# A nanobody against a DPANN dihydrofolate reductase

How do you hold a protein surface where greasy side chains sit among charged ones? Bury the grease and you risk taking water away from a charge with nothing to offer in return. That was the problem at this site on dihydrofolate reductase from the DPANN group of archaea, where a helix, a stretch of strand and their loops mixed hydrophobic residues with glutamates and arginines.

The target sequence was: MELVLIAAVAENGAIGRDEIIPWRQTKKDRVKYKADMDRFVELTVPHPVIMGRKTYESIPEKYRPLPGRRNIVLTRDPNFFEEGITVVRSLEEALEIAQHTIPGGNIGFVIGGQEIYELAMPLADRIELTQIHREYEGNKFFPEIDDAWYLLRKERHQDLSFDTYARRGAT

The starting nanobody was: QVQLVESGGGLVQAEGSLRLSCLVSGDVYNLLLMGWYRQAPGKQREFVARIFLSGSINYADSVRGRFTISKDNSKKTLYLQMGSLQPEDTAVYYCRLDDQGTYWGQGTQVTVSS

Backbone model:
């Protein structure tokens, strides 16, 4: 199974502030960055998505679980449960579920937050990054993309770019 | 076409023991993730225990050390051994299978008298 990290990041590396995605708070921003939302859906459907509990709870209630994708939520809370999701306590459990979700399924997506990206980075095969062309105040950040990675592809738009990273020596 | 049937519920005195079974029938891929959930009167359904294909096991805090989950893949059966039962364990207990789809049983009643 190919493991893909997918994230939208501000110029300063921020991915969120508490349980809020800064560039989705106003109607203007949602319209301005609609291409990010459309790309996220296009890339992730119908594949499994792996996230932390805080990221899951940041999704507006009427849109969660994310439709058309198995939602795998990682938490250490032994009592957390919702009927529409699969709850796991480790990344290894999440990957086990993701690998067997679709017959012949070959892609799993990590969609945040910071702790889950950090856990998954050593195992990831690809990074699909939306680079937002603005700084936003935040307290959650995407992990540093070091020299184990190279920029494979960059698709530029007016207010954002889609940056694809591949691991050096990956197949 | 996948069906889950729980059995082994009943009335038991406090500090007693019970063993629940869940038989899976129909065409399933791997018994990837199986679990027990419960719903007490007037409460939301809550997690009790789960077991993964790998053998990894999780328990809710309220049952850790008292309940033991296990499965027999050859019999397509999930078990819950419940010990040191208390009145607050009174609930309908549901079996759940996560495989390519998510499936629920109809539940079995467990009643613990004081």
């Amino acid at each position: 199974m190919e493991l893909v990290l997918i994230a939208a990041v501000a110029e300063n590396g921020a991915i969120g502030r508490d349980e809020i995605i800064p560039w989705r708070q106003t109607k203007k921003d949602r319209v301005k960055y609609k291409a990010d939302m459309d790309r996220f859906v296009e890339l992730t459907v119908p594949h499994p998505v792996i996230m932390g509990r805080k990221t899951y709870e940041s999704i507006p209630e009427k849109y969660r679980p994310l439709p058309g994708r198995r939602n795998i939520v990682l938490t250490r809370d032994p009592n957390f449960f919702e009927e529409g999701i699969t709850v796991v306590r480790s990344l290894e459990e999440a990957l086990e579920i993701a690998q067997h979700t679709i017959p012949g399924g070959n892609i799993g997506f990590v969609i945040g937050g910071q702790e889950i990206y950090e856990l998954a980075m050593p195992l990831a095969d690809r990074i699909e990054l939306t680079q937002i062309h603005r700084e936003y105040e935040g307290n959650k950040f995407f992990p540093e993309i070091d020299d184990a990675w190279y920029l494979l592809r960059k698709e530029r738009h007016q207010d954002l770019s889609f940056d694809t990273y591949a691991r050096r020596g990956a197949t | 076409q996948v069906q889950l049937v729980e059995s082994g519920g009943g009335l038991v005195q406090a500090e007693g023991s019970l063993r629940l079974s869940c038989l899976v029938s129909g065409d399933v891929y791997n018994l990837l993730l199986m679990g027990w959930y419960r719903q007490a009167p007037g409460k939301q359904r809550e997690f009790v225990a789960r077991i993964f294909l790998s053998g990894s096991i999780n328990y809710a805090d309220s049952v850790r050390g008292r309940f033991t989950i296990s499965k027999d893949n050859s019999k397509k059966t999930l078990y819950l051994q419940m010990g040191s039962l208390q009145p607050e364990d009174t609930a309908v207990y549901y079996c759940r299978l996560d495989d390519q789809g998510t499936y629920w049983g109809q539940g079995t009643q467990v009643t613990v008298s004081s």

Every structure and outcome here came from prediction, and real binding may differ. Numbering runs sequentially along each chain, without an antibody numbering scheme.

At the start, the binder's L32, L33 and F52 gathered around I97 on the target's helix. Its CDR3 reached the target's R70, and its framework residues Y37, R45 and W104 met the target's F81. In each trial, a script made swaps in the best binder so far, the incumbent, and the variant was compared with it.

## Trial 1: F52W+D98N

According to the prediction, F52W+D98N made the binder far worse at holding the target. In CDR2, F52 had rested against the target's V88, E93, E96 and I97, while D98 in CDR3 had formed a salt bridge with the target's R70. The variant could not be placed reliably. Tryptophan may have been too large, and asparagine gave up the charge, but the two effects could not be separated.

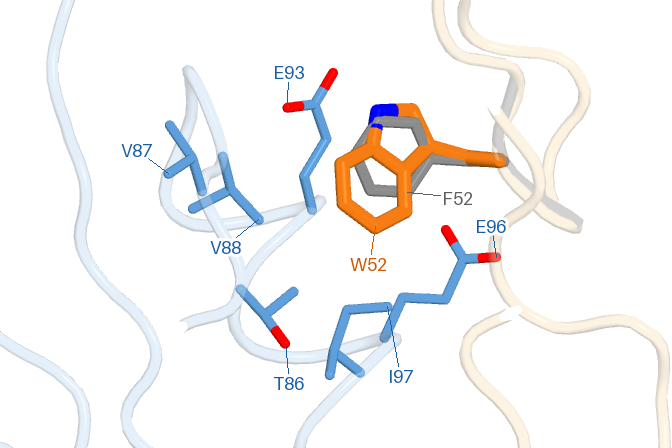
F52W overlaid on the earlier pose, with the old side chain gray, the new one orange, and target residues including V88, E93, E96 and I97 blue. The close-ups each come from a single predicted structure, whose polar contacts are dashed; only those that persist from model to model count as bonds in the text.

## Trial 2: Y59F

For this binder, Y59F was predicted to be about neutral. The CDR2 tyrosine had made a backbone hydrogen bond with the target's R89, whereas phenylalanine only grazed the target's P78. Elsewhere, the binder's N58 lost its hydrogen bond to E93, while its F47 and Q100 gained contact with the target's P78 and I102. Perhaps these changes balanced. The incumbent stayed.

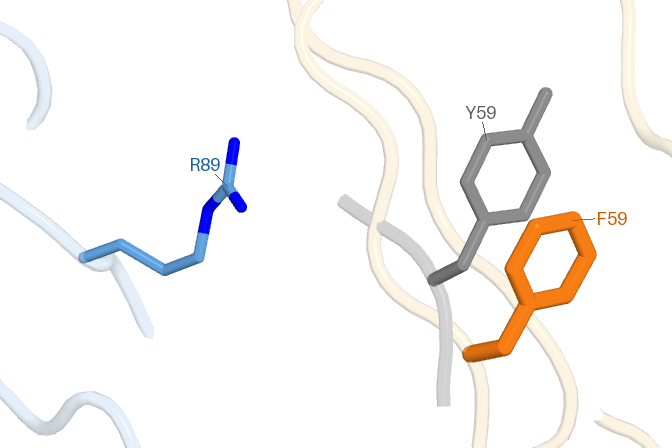
Y59F beside the target's R89.

## Trial 3: L32A

Introducing L32A brought a steep decline in predicted binding. This CDR1 leucine had lain against I97 and H100 on the target's helix, and with alanine no dependable binding arrangement emerged. Because this swap came alone, we can infer that the leucine mattered, probably by covering helix surface that a methyl group could not reach.

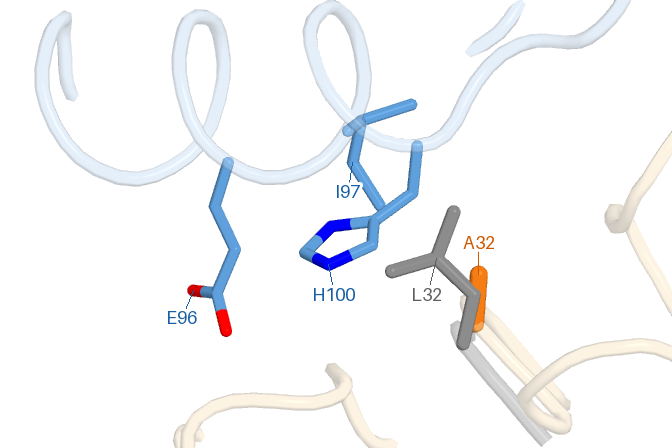
L32A with the target's E96, I97 and H100.

## Trial 4: L33Y

With L33Y, the binder was likely to be far looser than the incumbent. The neighboring CDR1 leucine had also leaned on the target's I97, and the tyrosine variant had no trustworthy placement. A rigid ring ending in a hydroxyl may have been a poor fit for space that suited a compact aliphatic group.

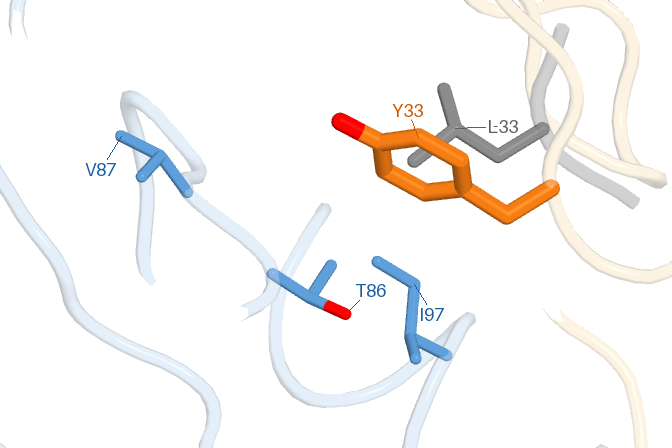
L33Y with the target's T86, V87 and I97.

## Trial 5: L32Y+F52Q+N58T+G101V

The computed effect of L32Y+F52Q+N58T+G101V was strongly unfavorable, and the position of the binder became uncertain. Its L32 and F52 had both covered the target's I97, its N58 had touched R89 and hydrogen-bonded to E93, and its G101 in CDR3 had skimmed R70. Disturbing both hydrophobic helix contacts was a plausible cause, though no single swap could be blamed.

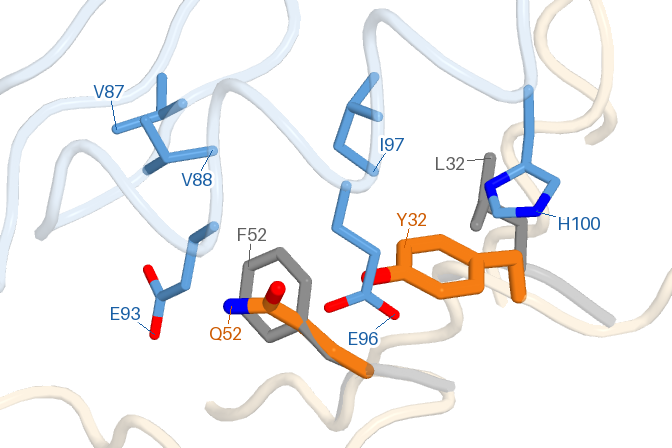
L32Y and F52Q overlaid on the earlier pose, near the target's V88, E93, E96, I97 and H100.

## Trial 6: L53N+N58H+D99Y+T102N

In the L53N+N58H+D99Y+T102N variant, the predicted hold on the target was stronger, and this became the incumbent. In CDR2, L53 had contacted the target's H100 and made a backbone hydrogen bond with E96, but asparagine merely brushed E96. Histidine at 58 preserved the contact with R89 and the hydrogen bond to E93.

In CDR3, Y99 retained the backbone hydrogen bond to the target's R70, and N102 added a faint touch of E83 to that of R70. The framework's D61 gained a backbone hydrogen bond with the target's N79. These modest shifts did not clearly explain the gain, and all four swaps went forward together.

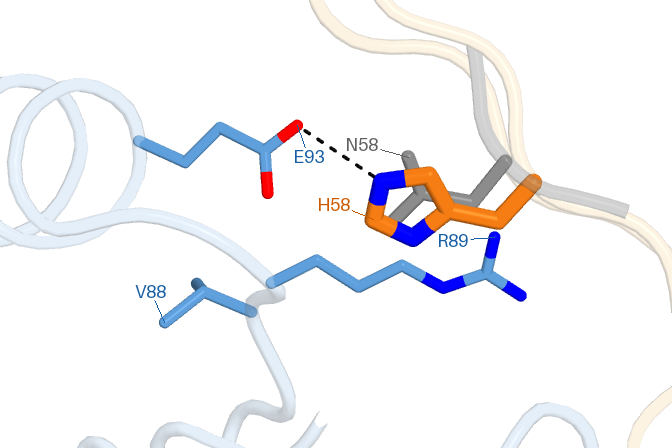
N58H with the target's V88, R89 and E93.

## Trial 7: Y59W+G101S

The prediction had Y59W+G101S holding the target far less well. The binder's Y59 had only skirted the target's P78 and R89, and its G101 had skirted R70, yet the variant could not be positioned with any certainty. Such light contacts explained little. Tryptophan's bulk or the loss of glycine's flexibility might have disturbed a loop.

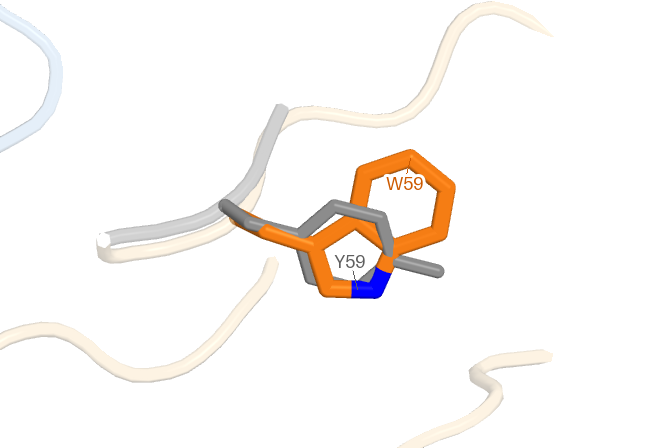
Y59W, with no target residue close enough to be drawn.

## Trial 8: Y29R

For this binder, Y29R helped predicted binding, and it joined the incumbent. Notice that neither tyrosine nor arginine at this CDR1 position made steady contact with the target. The changes came elsewhere: the binder's Q100 gained a hydrogen bond between its backbone and that of the target's I102, G101 gained a backbone hydrogen bond to R70, and D61 settled against N79. Meanwhile, the binder's S54 lost its hydrogen bonds to E96.

The benefit was presumably indirect, perhaps through loop shape or longer-range attraction to the target's glutamates.

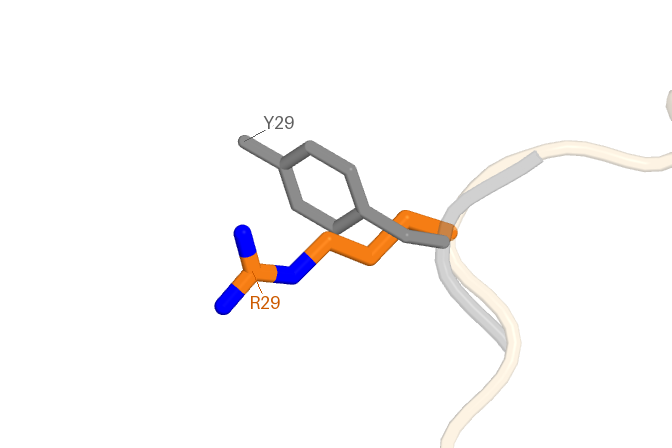
Y29R, with no target residue near enough to appear.

## Trial 9: Y59F+D98L

Bringing in Y59F+D98L produced a large drop in expected binding, with no reliable picture of the complex. The binder's Y59 had been marginal at the interface, whereas D98 was by now hydrogen-bonded to the target's T86, something a leucine side chain cannot do. Since Y59F alone had been neutral, suspicion fell on D98L, although that earlier test used a different incumbent.

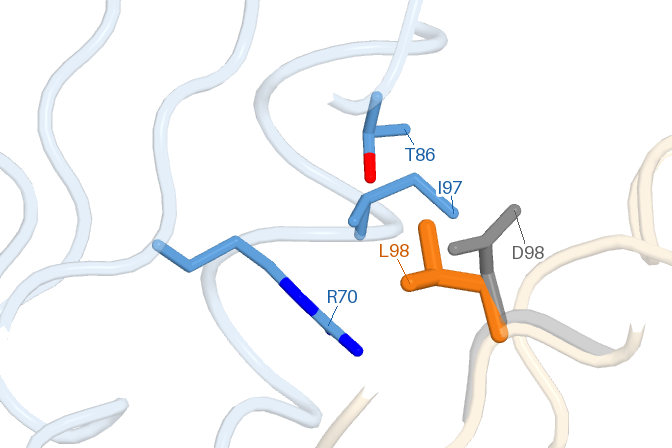
D98L overlaid on the earlier pose, with the target's R70, T86 and I97.

## Trial 10: L33F+S56W

L33F+S56W left the binder likely much looser than the incumbent. Its L33 had touched the target's I97, and S56 in CDR2 had hydrogen-bonded to E93. With large rings at both positions, no convincing arrangement was found. Crowding at 33 would fit the earlier tyrosine result, but replacing a small hydroxyl beside a glutamate could also have hurt.

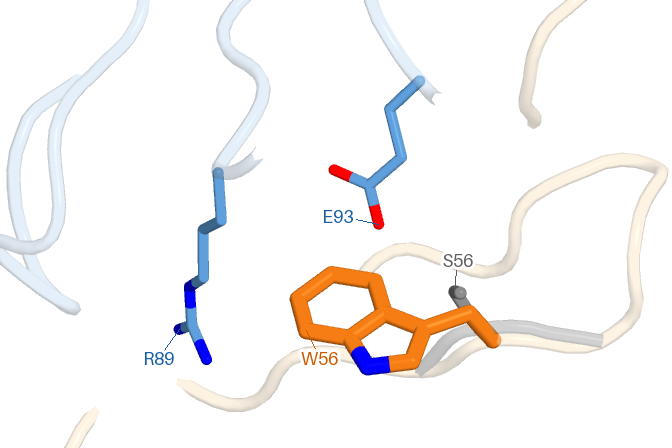
S56W overlaid on the earlier pose, beside the target's R89 and E93.

## Trial 11: L32H

The modelled effect of L32H was heavily unfavorable. Leucine had spanned the target's E96, I97 and H100, but histidine kept only H100. The binder's R45 and F47 also came away from the target's F81, and D61 lost a hydrogen bond to N79.

The binder's S54 recovered its hydrogen bonds to E96, and S56 pressed against E93, but these did not compensate. Together with L32A, this suggested that position 32 needed both leucine's reach and its nonpolar shape.

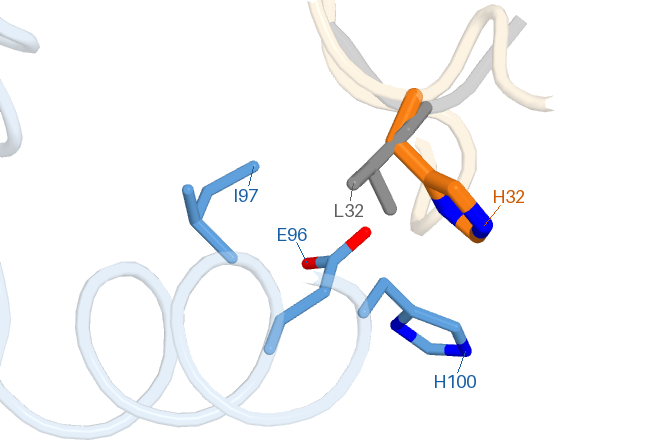
L32H with the target's E96, I97 and H100.

## Trial 12: L33T+Y59N+Q100L+G101N

In the L33T+Y59N+Q100L+G101N variant, the computed hold was much weaker, and the binding geometry was unresolved. The binder's L33 had met the target's I97, and Y59 had lightly touched P78 and R89. In CDR3, Q100 had lain against the target's I102 with a backbone hydrogen bond, and G101 had a backbone bond to R70. Side-chain swaps can upset such bonds by reshaping a loop, but the smaller, more polar threonine at 33 was another suspect.

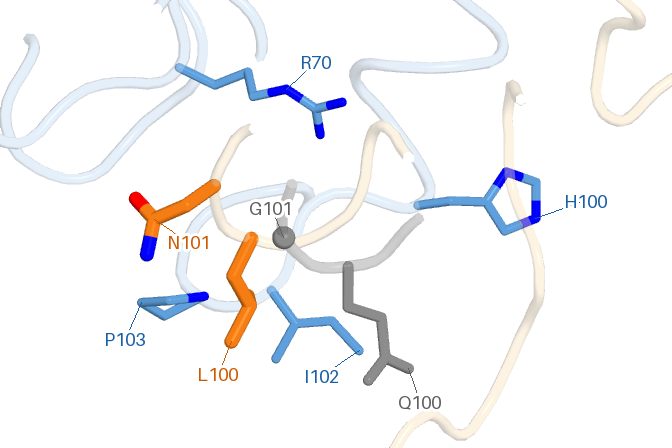
Q100L and G101N with the target's R70, H100, I102 and P103.

## Trial 13: L32A+R50H+F52H+S54A

By the prediction, L32A+R50H+F52H+S54A made the binder far poorer at holding the target, with no credible placement. The binder's L32 and F52 had covered the helix, and S54 had grazed the target's E96. Its R50 in CDR2 had touched the target's V87 while sitting near the like-charged R89. Histidine might have eased that repulsion, but L32A had already been very damaging alone, so we learned little about the other swaps.

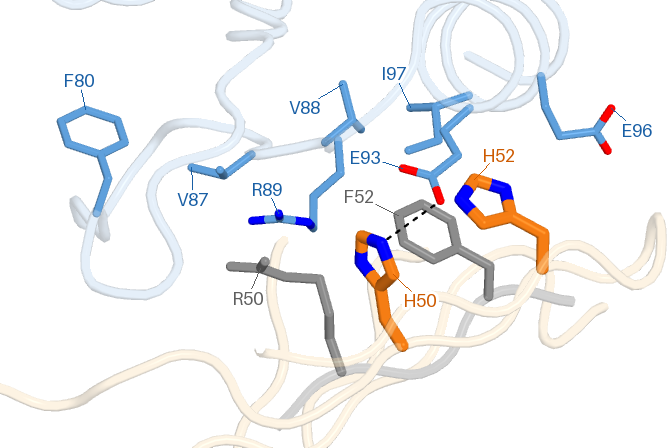
F52H and R50H with target residues including V87, R89, E93 and I97.

## Trial 14: S54Y

For this binder, S54Y severely hindered predicted binding. The CDR2 serine had only just reached the target's E96, and the tyrosine variant could not be seated reliably. Losing so slight a contact hardly explained that. More likely, there was too little room for a large ring beside the helix.

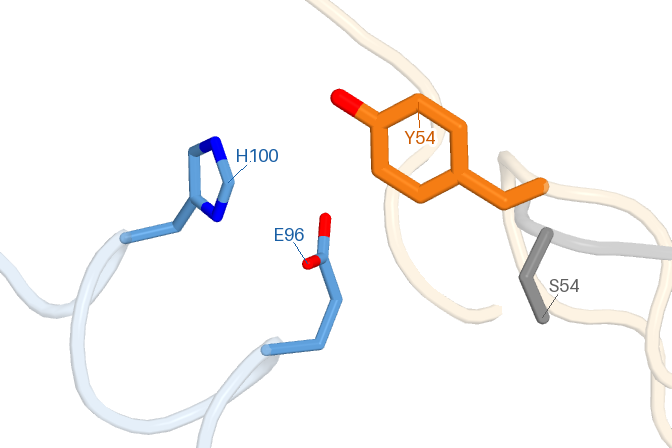
S54Y with the target's E96 and H100.

## Trial 15: N30Q+H58N

Introducing N30Q+H58N gave an improvement in predicted binding, and both swaps entered the incumbent. In CDR1, N30 had scarcely reached the target's H100, while glutamine, one methylene longer, hydrogen-bonded to it. Position 58 returned to asparagine, keeping its contact with R89 but losing the hydrogen bond to E93.

The target's E93 now formed a salt bridge with the binder's R50, which left V87. The binder's F52 traded V88 for E96, D98 nestled against T86, and F47 left F81. The new polar pairings offered a reasonable explanation, though neither swap was tested alone.

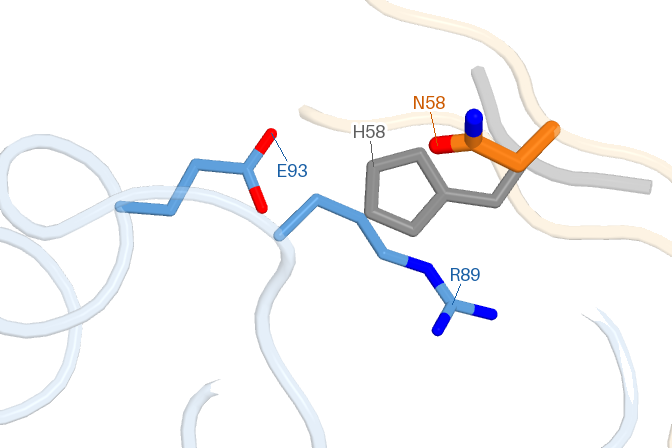
H58N with the target's R89 and E93.

## Trial 16: L33M+F52D

With L33M+F52D, the binder was expected to be far looser than the incumbent. Methionine kept leucine's contact with the target's I97. Aspartate at 52, however, lost phenylalanine's contacts with E96 and I97 and put a negative charge next to the target's E93. The binder's D98 regained a salt bridge with R70, which was not enough. Repulsion and lost hydrophobic cover pointed toward F52D, without clearing L33M.

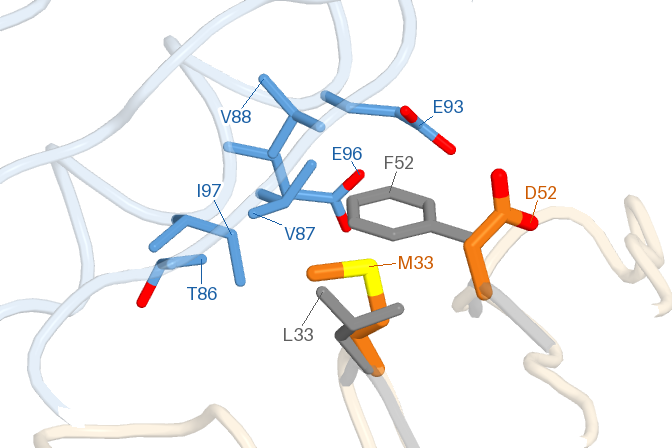
L33M and F52D with target residues including E93, E96 and I97.

## What this target wanted

The best design was the incumbent from trial 15, carrying Y29R+N30Q+L53N+D99Y+T102N relative to the start. It was predicted to bind far better than the starting nanobody, with a confidently modelled interface.

Its sequence was: QVQLVESGGGLVQAEGSLRLSCLVSGDVRQLLLMGWYRQAPGKQREFVARIFNSGSINYADSVRGRFTISKDNSKKTLYLQMGSLQPEDTAVYYCRLDYQGNYWGQGTQVTVSS

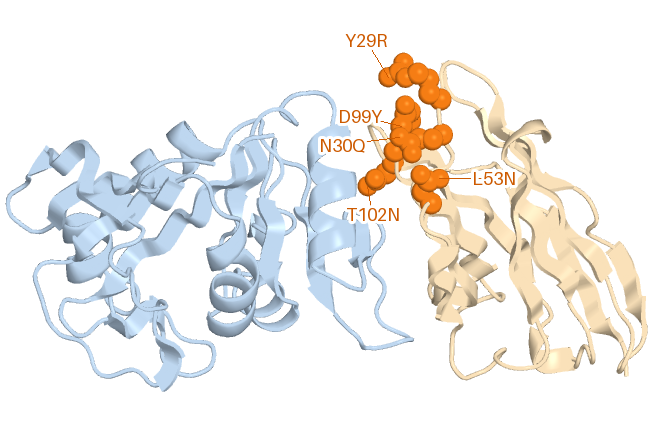
The whole final complex, with the target pale blue, the binder pale orange, and side chains differing from the start as orange spheres.

So what did the predictions favor? At the center, they favored hydrophobic cover for the target's I97, supplied by the binder's L32, L33 and F52. The evidence was firmest for the two leucines, since position 52 was never changed alone. The framework's Y37, R45 and W104 covered the target's F81, with R45 also pairing with E83.

Around these patches, the favored design placed polar partners: the binder's Q30 for the target's H100, R50 for E93, D61 for N79, and D98 and N102 for T86. Its CDR3 made backbone hydrogen bonds with the target's R70 and I102. Arginine was preferred to tyrosine at binder position 29, despite making no steady contact.

The predictions argued against shrinking L32 or making it polar, and against large rings at binder positions 33 and 54. More tentatively, they discouraged a negative charge at 52 beside the target's E93, and a nonpolar side chain at 98.